Scientist: The target is the Stage 0 sporulation protein A homolog from Clostridia, possibly just one domain of it: MRIILADDQSEVRSALKVLLEQQSGLNIVGEAAELSNLLIQAKENSPDVVLLDWELGNLRVSDIIPILRLISPGLKIIALSGRPEASKNALAAGADAFVSKGDQPEKLLEAIREITK

The starting binder is a nanobody: QVQLQESGGGLVQAGGSLRLSCAASGNISSLWSTGWYRQAPGKERELVASINVFGIRNYADSVKGRFTISRDNAKNTVYLQMNSLKPEDTAVYYCAAERILSFDIDGLEPTPVNYWGQGTQVTVSS

A model of the two together, with the target as the first chain:
């Protein structure tokens, strides 16, 4: 499974890499600190999943989801936010799952497992 | 291996303030969250405050509005600012860190590993 990490904080991306690269069959194929680079990496790296920070950049992340679908129609999008109330907006914008940043890391791993069934 | 070193405990009068520090060293990139627990005599150890890798902070109800957890990533140090201290806050305060869980999504159980500091005494006199 090929995963892109989209979050503007390098320490967040580093912690997610440690978590995910310990999992058998998961590979981090790209990292993006901003939405424009996310689009480039989605096109270049053929990812299966994007872990998408809902507060990434100054632009509306919801506007990027339709573009990601055009670039990679099979791409699964997991939205991450420190605001649990963002779940409704993320799913309505077309994210395939939502994970709260305040949850235990097992919730993220469960979401990845469920999304690829 | 992660080592946690607390400092800043002591004796303070009710209504006063203290700031606890927890410096982490070793393989700190393996940590998911760092925080503070406390244990008063005859009571169970309880979570006081924590901060995770996303910067999400969590507080026990008994300290909300009085205590603030913060992190300085350049110093690998987590702070607990304790204001408006009460005698009920008297306890040994422990820095604790949760390791990023290591398990295989295909069936191996997670093995969480927690690290603890030595503890620092906070005593609030009336």
């Amino acid at each position: 499974m090929r995963i892109i990490l989209a979050d503007d904080q390098s320490e967040v991306r580093s912690a997610l890499k440690v978590l995910l690269e310990q999992q058998s069959g998961l590979n981090i194929v790209g990292e993006a600190a901003e939405l424009s680079n996310l689009l480039i990496q989605a096109k270049e790296n053929s990812p299966d999943v994007v872990l998408l920070d809902w507060e990434l950049g100054n632009l509306r992340v919801s506007d990027i989801i339709p573009i990601l679908r055009l670039i990679s129609p099979g791409l699964k999008i997991i939205a991450l936010s420190g605001r649990p109330e963002a779940s409704k907006n993320a799913l309505a914008a077309g994210a395939d799952a939502f994970v709260s940043k305040g949850d235990q890391p097992e919730k993220l791993l469960e979401a990845i497992r469920e999304i690829t069934k | 291996q992660v080592q946690l070193q607390e400092s800043g405990g002591g004796l303070v009068q009710a209504g006063g303030s203290l700031r606890l520090s927890c410096a982490a060293s070793g393989n700190i990139s393996s940590l998911w969250s760092t925080g503070w627990y406390r244990q008063a005599p005859g009571k169970e150890r309880e979570l006081v405050a924590s901060i995770n890798v996303f910067g999400i902070r969590n507080y026990a109800d008994s300290v909300k509005g009085r205590f603030t957890i913060s992190r300085d990533n350049a110093k690998n140090t987590v702070y607990l600012q304790m204001n408006s201290l009460k005698p009920e806050d008297t306890a040994v305060y422990y820095c604790a860190a949760e390791r990023i869980l290591s398990f295989d999504i295909d069936g191996l159980e997670p093995t969480p590993v927690n690290y603890w500091g030595q503890g620092t005494q906070v005593t609030v006199s009336s």

How does it sit, numbering each chain sequentially?

Colleague: Binder Trp32 in CDR1 rests on target Leu19 and Pro105. In CDR2, Val53 and Phe54 cover target Val12, Ala15 and Leu16, while CDR3 reaches target Gln23, Leu109 and Arg113. These structures and all the outcomes are model predictions, so experiments might show something different.

Scientist: With that as the reference, which direction does binding move with Trp32Tyr?

Colleague: Sharply downward, by prediction. The tryptophan lies against target Leu19 and Pro105, and the variant has no reliable pose. A more polar ring may suit that nonpolar patch poorly.

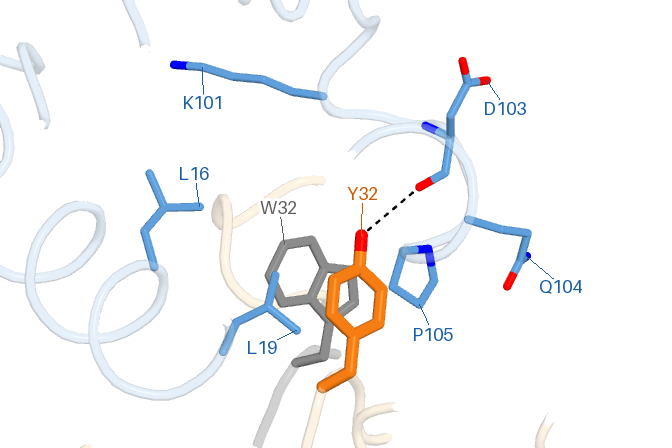
Trp32Tyr near target Leu19 and Pro105, with the old side chain gray, the new one orange and target residues blue. The close-ups each come from a single predicted structure, whose polar contacts are dashed; only those that persist from model to model count as bonds in the text.

Scientist: What would you anticipate from Val53Tyr/Ile100Phe/Ser102Asp/Phe103Gln?

Colleague: A predicted decline. In the reference, binder Val53 and Ile100 together cover target Ala15, Val18 and Leu19, binder Ser102 grazes target Gln22, and binder Phe103 meets target Glu106 and Leu109. The variant's placement is uncertain, and no single mutation can be blamed.

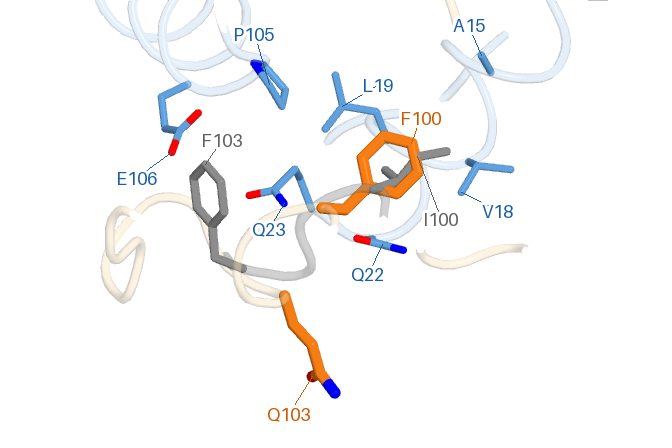
Ile100Phe/Phe103Gln near target Ala15, Leu19, Gln23 and Glu106.

Scientist: Would Ile56Arg/Ile105Leu disrupt binding?

Colleague: Yes, severely, in the model. Binder Ile56 leans on target Lys101 and Gly102, and binder Ile105 on target Arg113. Arginine beside a lysine could bring repulsion, but with two mutations and no dependable pose, that is conjecture.

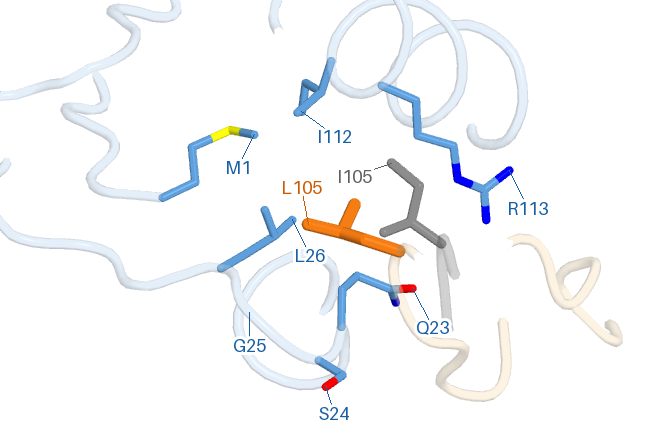
Ile105Leu near target Met1, Leu26 and Arg113.

Scientist: Is the binder improved by Trp32Ile/Asn52Tyr/Phe54Asp/Glu98Asn?

Colleague: It appears not; predicted binding is far worse, with no clear docking. This step removes two aromatic contacts and the asparagine that hydrogen-bonds to the backbone of target Lys101. Any of those losses could matter, whereas binder Glu98 only brushes target Gln104.

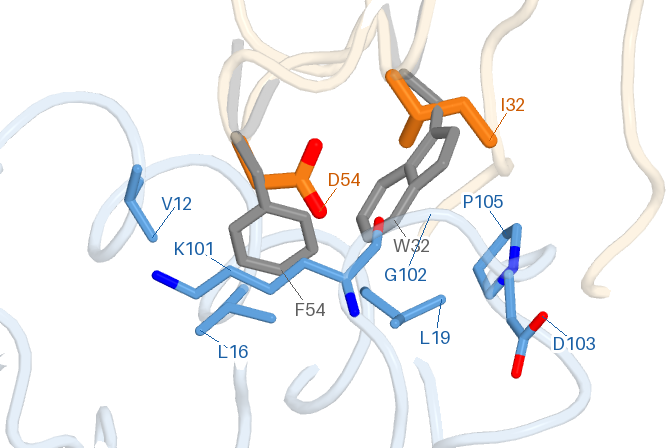
Trp32Ile/Phe54Asp laid onto the reference pose, near target Val12, Leu19 and Lys101.

Scientist: Would Phe54His/Ile56Phe hurt the binder's grip?

Colleague: Yes, it is expected to weaken greatly. Binder Phe54 nestles against target Val12, Leu16 and Lys101, with binder Ile56 alongside. Histidine may be too polar there, or the new phenylalanine too bulky; the variant's geometry is too uncertain to say.

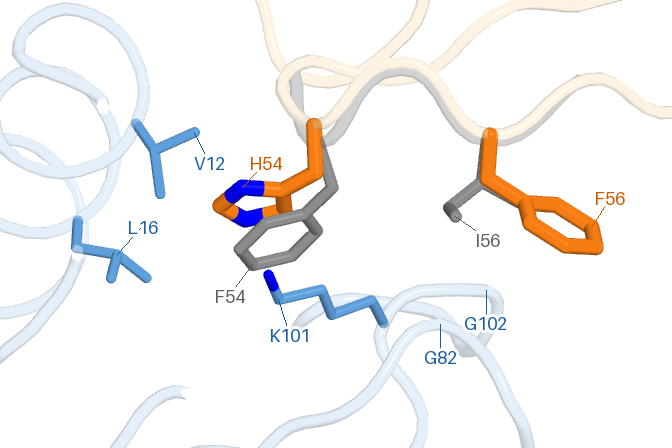
Phe54His/Ile56Phe laid onto the reference pose, near target Val12, Lys101 and Gly102.

Scientist: Which way does binding go with Trp32Met/Phe54Glu?

Colleague: Steeply downward, the model says, and no convincing pose emerges. The rings covering target Leu19 and Leu16 both go. Burying glutamate among nonpolar residues is probably costly, though the methionine may contribute too.

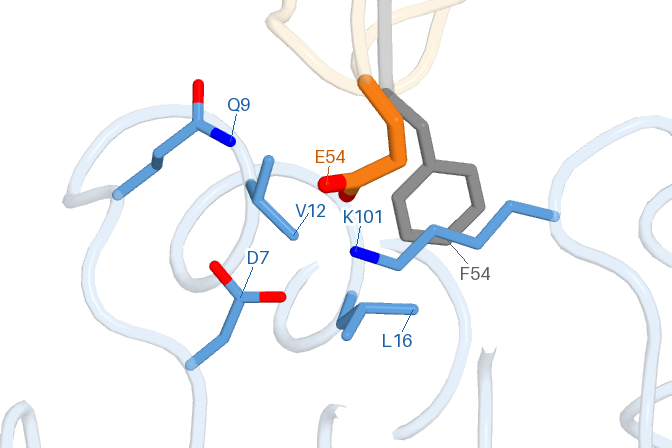
Phe54Glu laid onto the reference pose, near target Val12, Leu16 and Lys101.

Scientist: What would you expect from Phe54Gln alone?

Colleague: A large decline in computed binding, again without a trustworthy pose. This isolates the position: even an uncharged polar side chain apparently cannot replace the ring against target Val12, Leu16 and Lys101.

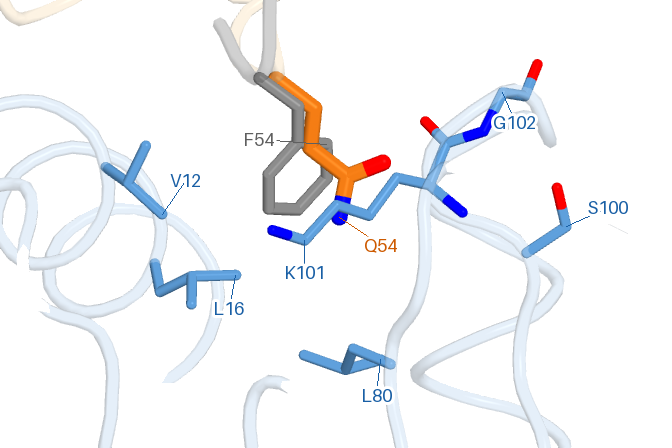
Phe54Gln laid onto the reference pose, near target Val12, Leu16 and Leu80.

Scientist: Would Asn52Asp/Phe103Leu/Asp104Glu/Asp106Ser disrupt binding?

Colleague: Yes, heavy disruption is predicted. In the reference, binder Asn52 and Phe103 hydrogen-bond to target Lys101 and Gln23 respectively, while the two aspartates make little or no contact. The variant cannot be placed reliably, so the cause stays open.

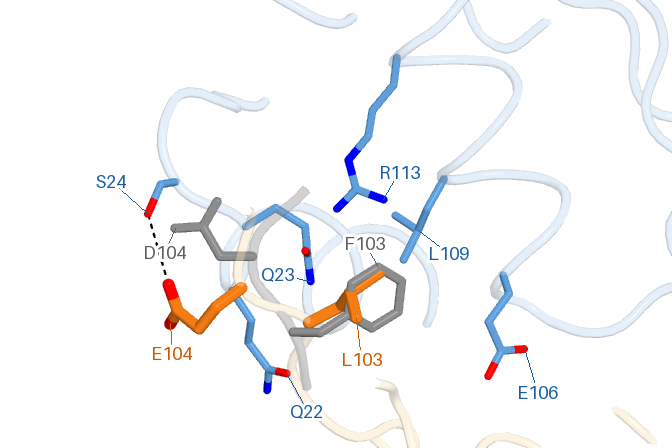
Phe103Leu/Asp104Glu near target Gln23, Ser24 and Leu109.

Scientist: Is the binder improved by Phe54Tyr?

Colleague: It appears not; predicted binding is about the same, so the start remains the reference. Tyrosine keeps target Val12 and Lys101, while binder Trp32 takes over target Leu16. Keeping a six-membered aromatic ring seems to be what counts.

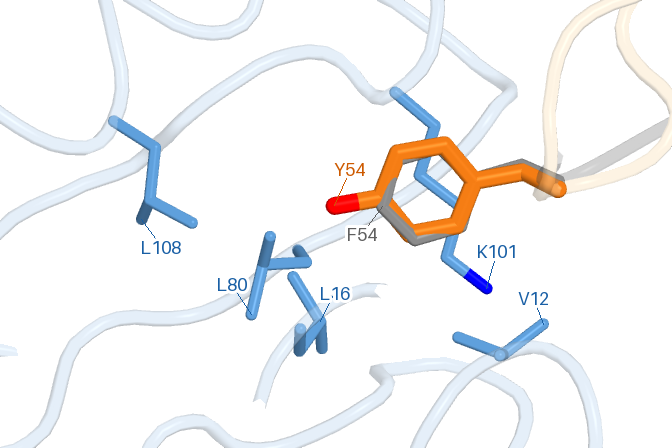
Phe54Tyr near target Val12, Leu16 and Lys101.

Scientist: Would Ile100Phe alone hurt the grip?

Colleague: No, it improves predicted binding and becomes the reference. The side chain leaves target Ala15, Val18 and Leu19 for Pro105. Binder Ser30 picks up target Val18, and binder Trp32 gains target Ala15 and Leu16. That rearrangement seemingly outweighs binder Phe103 losing target Glu106 and Leu109.

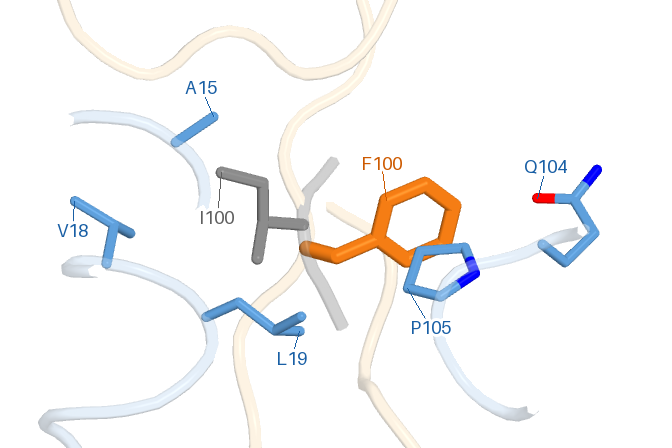
Ile100Phe near target Ala15, Val18, Leu19 and Pro105.

Scientist: Which direction does binding move with Gly55Ile/Phe100Ile/Phe103Trp/Pro112Ser?

Colleague: Upward, by prediction, and all four carry forward, including the return to Ile100. The pose shifts. Binder Ile55 reaches target Glu11 and Val12, where glycine has no steady contact. Binder Trp103 spans target Leu20, Gln23, Leu26 and Leu109, replacing phenylalanine's contact with Gln22. Binder Ile100 covers target Leu19 and Pro105, and binder Ser112 skims target Glu106. Broader nonpolar packing plausibly helps, but this step cannot apportion credit.

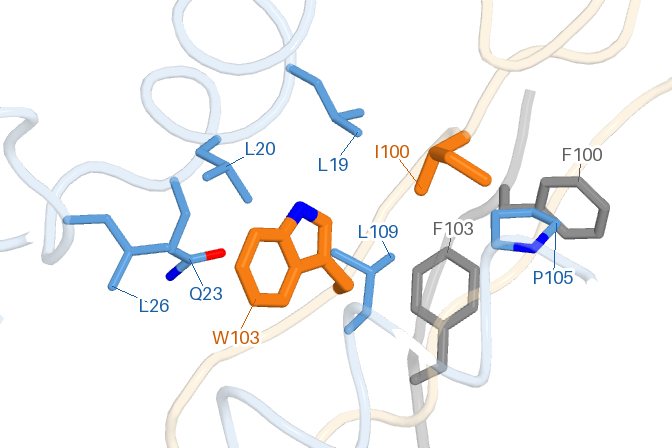
Phe100Ile/Phe103Trp near target Leu19, Leu26 and Leu109, with the old binder laid onto the new pose.

Scientist: What would you anticipate from Glu98Arg?

Colleague: A predicted improvement, and it joins the reference. The glutamate sits near target Glu106, negative beside negative. Arginine forms a salt bridge there, hydrogen-bonds to target Gln104 and stays against Pro105, so it likely trades repulsion for attraction.

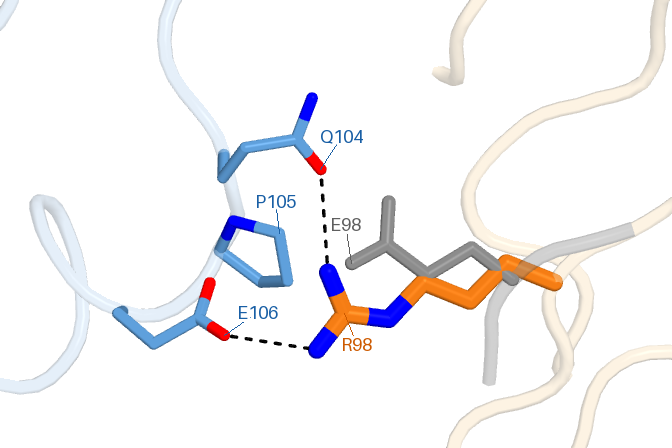
Glu98Arg near target Gln104, Pro105 and Glu106.

Scientist: Would Trp32Val disrupt binding?

Colleague: Yes, modelled binding weakens. Valine retains target Leu19 and Pro105 but loses Gln104 and Leu108. Since tyrosine also fares poorly, the site may want tryptophan's particular combination of reach and nonpolar surface.

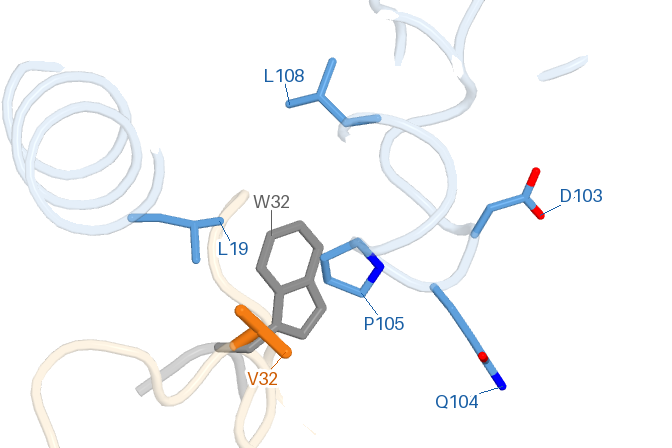
Trp32Val near target Leu19, Gln104, Pro105 and Leu108.

Scientist: Is the binder improved by Asp104Ser/Glu109Val?

Colleague: It appears so in the model, and both are kept. Binder residue 104 goes from grazing target Gln23 to a backbone hydrogen bond with target Arg113. Binder residue 109, previously without steady contact, just reaches target Glu110 and Arg113. The new bond or the removal of two negative charges could explain the gain.

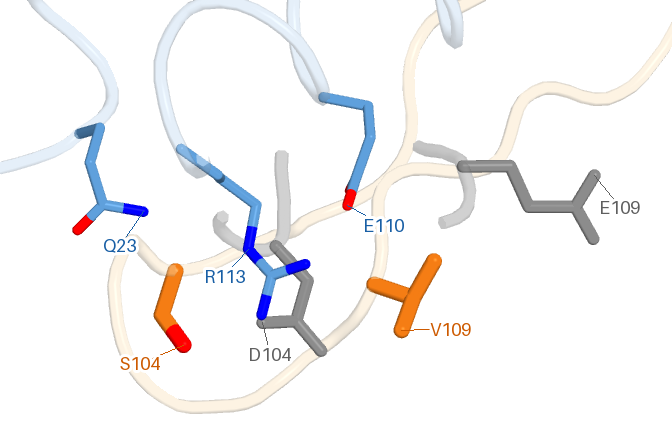
Asp104Ser/Glu109Val near target Gln23, Glu110 and Arg113, with the old binder laid onto the new pose.

Scientist: Would Ile55Gly hurt the grip?

Colleague: Yes, predicted binding falls a long way. Packing against target Glu11 and Val12 disappears, as does the salt bridge from binder Arg71 to that glutamate. Binder Trp32 and Phe54 also lose target Leu108. This single reversal suggests the isoleucine steadies the wider interface.

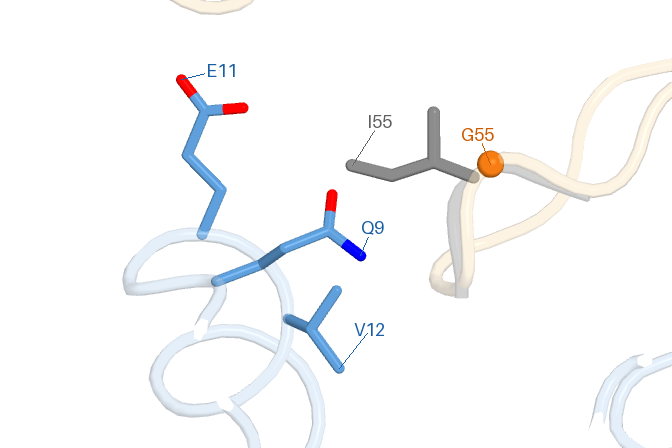
Ile55Gly near target Gln9, Glu11 and Val12.

Scientist: Which way does binding go with Val53Pro?

Colleague: Far downward, by prediction, leaving no credible pose. The valine rests on target Ala15. Proline restricts the backbone and removes its amide hydrogen, which might distort CDR2.

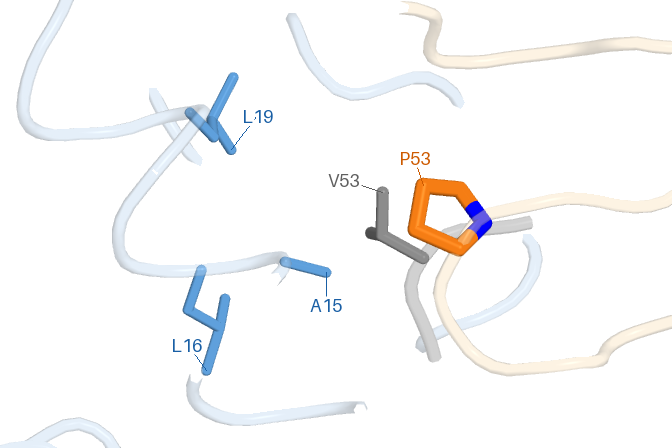
Val53Pro near target Ala15, Leu16 and Leu19.

Scientist: What would you expect from Ser30Gly?

Colleague: A decline in predicted binding. Both residues only brush target Leu19, so local contacts explain little. Farther away, binder Ser104 loses its bond to target Arg113, and binder Ile105 leaves target Leu26, perhaps because a looser CDR1 alters the seating.

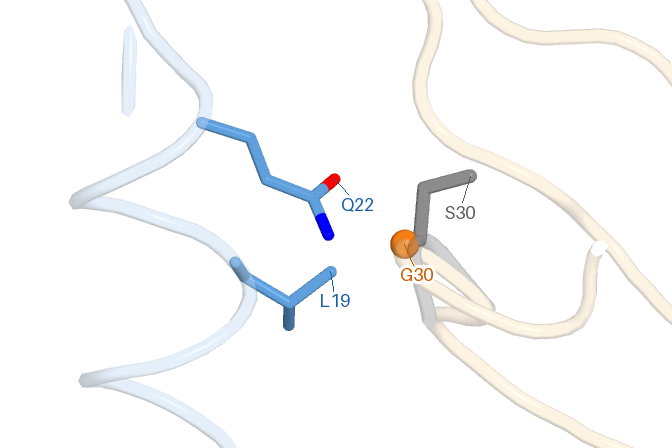
Ser30Gly near target Leu19 and Gln22.

Scientist: Which design comes out best overall?

Colleague: The one carrying Gly55Ile/Glu98Arg/Phe103Trp/Asp104Ser/Glu109Val/Pro112Ser, with a confidently modelled interface and far better predicted binding than the start: QVQLQESGGGLVQAGGSLRLSCAASGNISSLWSTGWYRQAPGKERELVASINVFIIRNYADSVKGRFTISRDNAKNTVYLQMNSLKPEDTAVYYCAARRILSWSIDGLVPTSVNYWGQGTQVTVSS

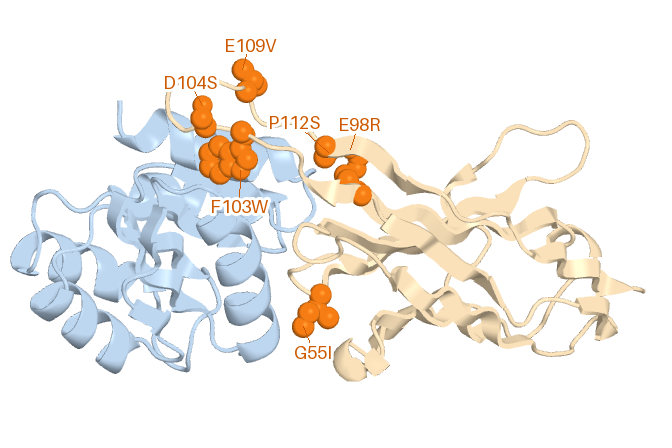
The final complex, with the target pale blue, the binder pale orange and side chains differing from the start as orange spheres.

Scientist: So what does this target want from a binder?

Colleague: The predictions favor nonpolar cover over its helices. That means binder Trp32 against target Leu19, Pro105 and Leu108, phenylalanine or tyrosine at binder position 54 against target Val12 and Lys101, and binder Val53 and Ile55 on either side. In CDR3, the best design lays Ile100 on target Leu19 and Pro105, though phenylalanine does better in the starting context. Binder Trp103 covers target Leu26 and Leu109, but its contribution is never isolated.

Around that core, they favor polar partners: binder Asn52 for the backbone of target Lys101, framework Arg71 and Asn73 for target Glu11, and the CDR3 backbone for target Arg113. Arginine beats glutamate at binder position 98, although the best design keeps its hydrogen bond to target Gln104 without the salt bridge.

They disfavor shrinking binder Trp32, replacing the ring at 54 with a polar or acidic chain, proline at 53, and glycine at 30 or 55.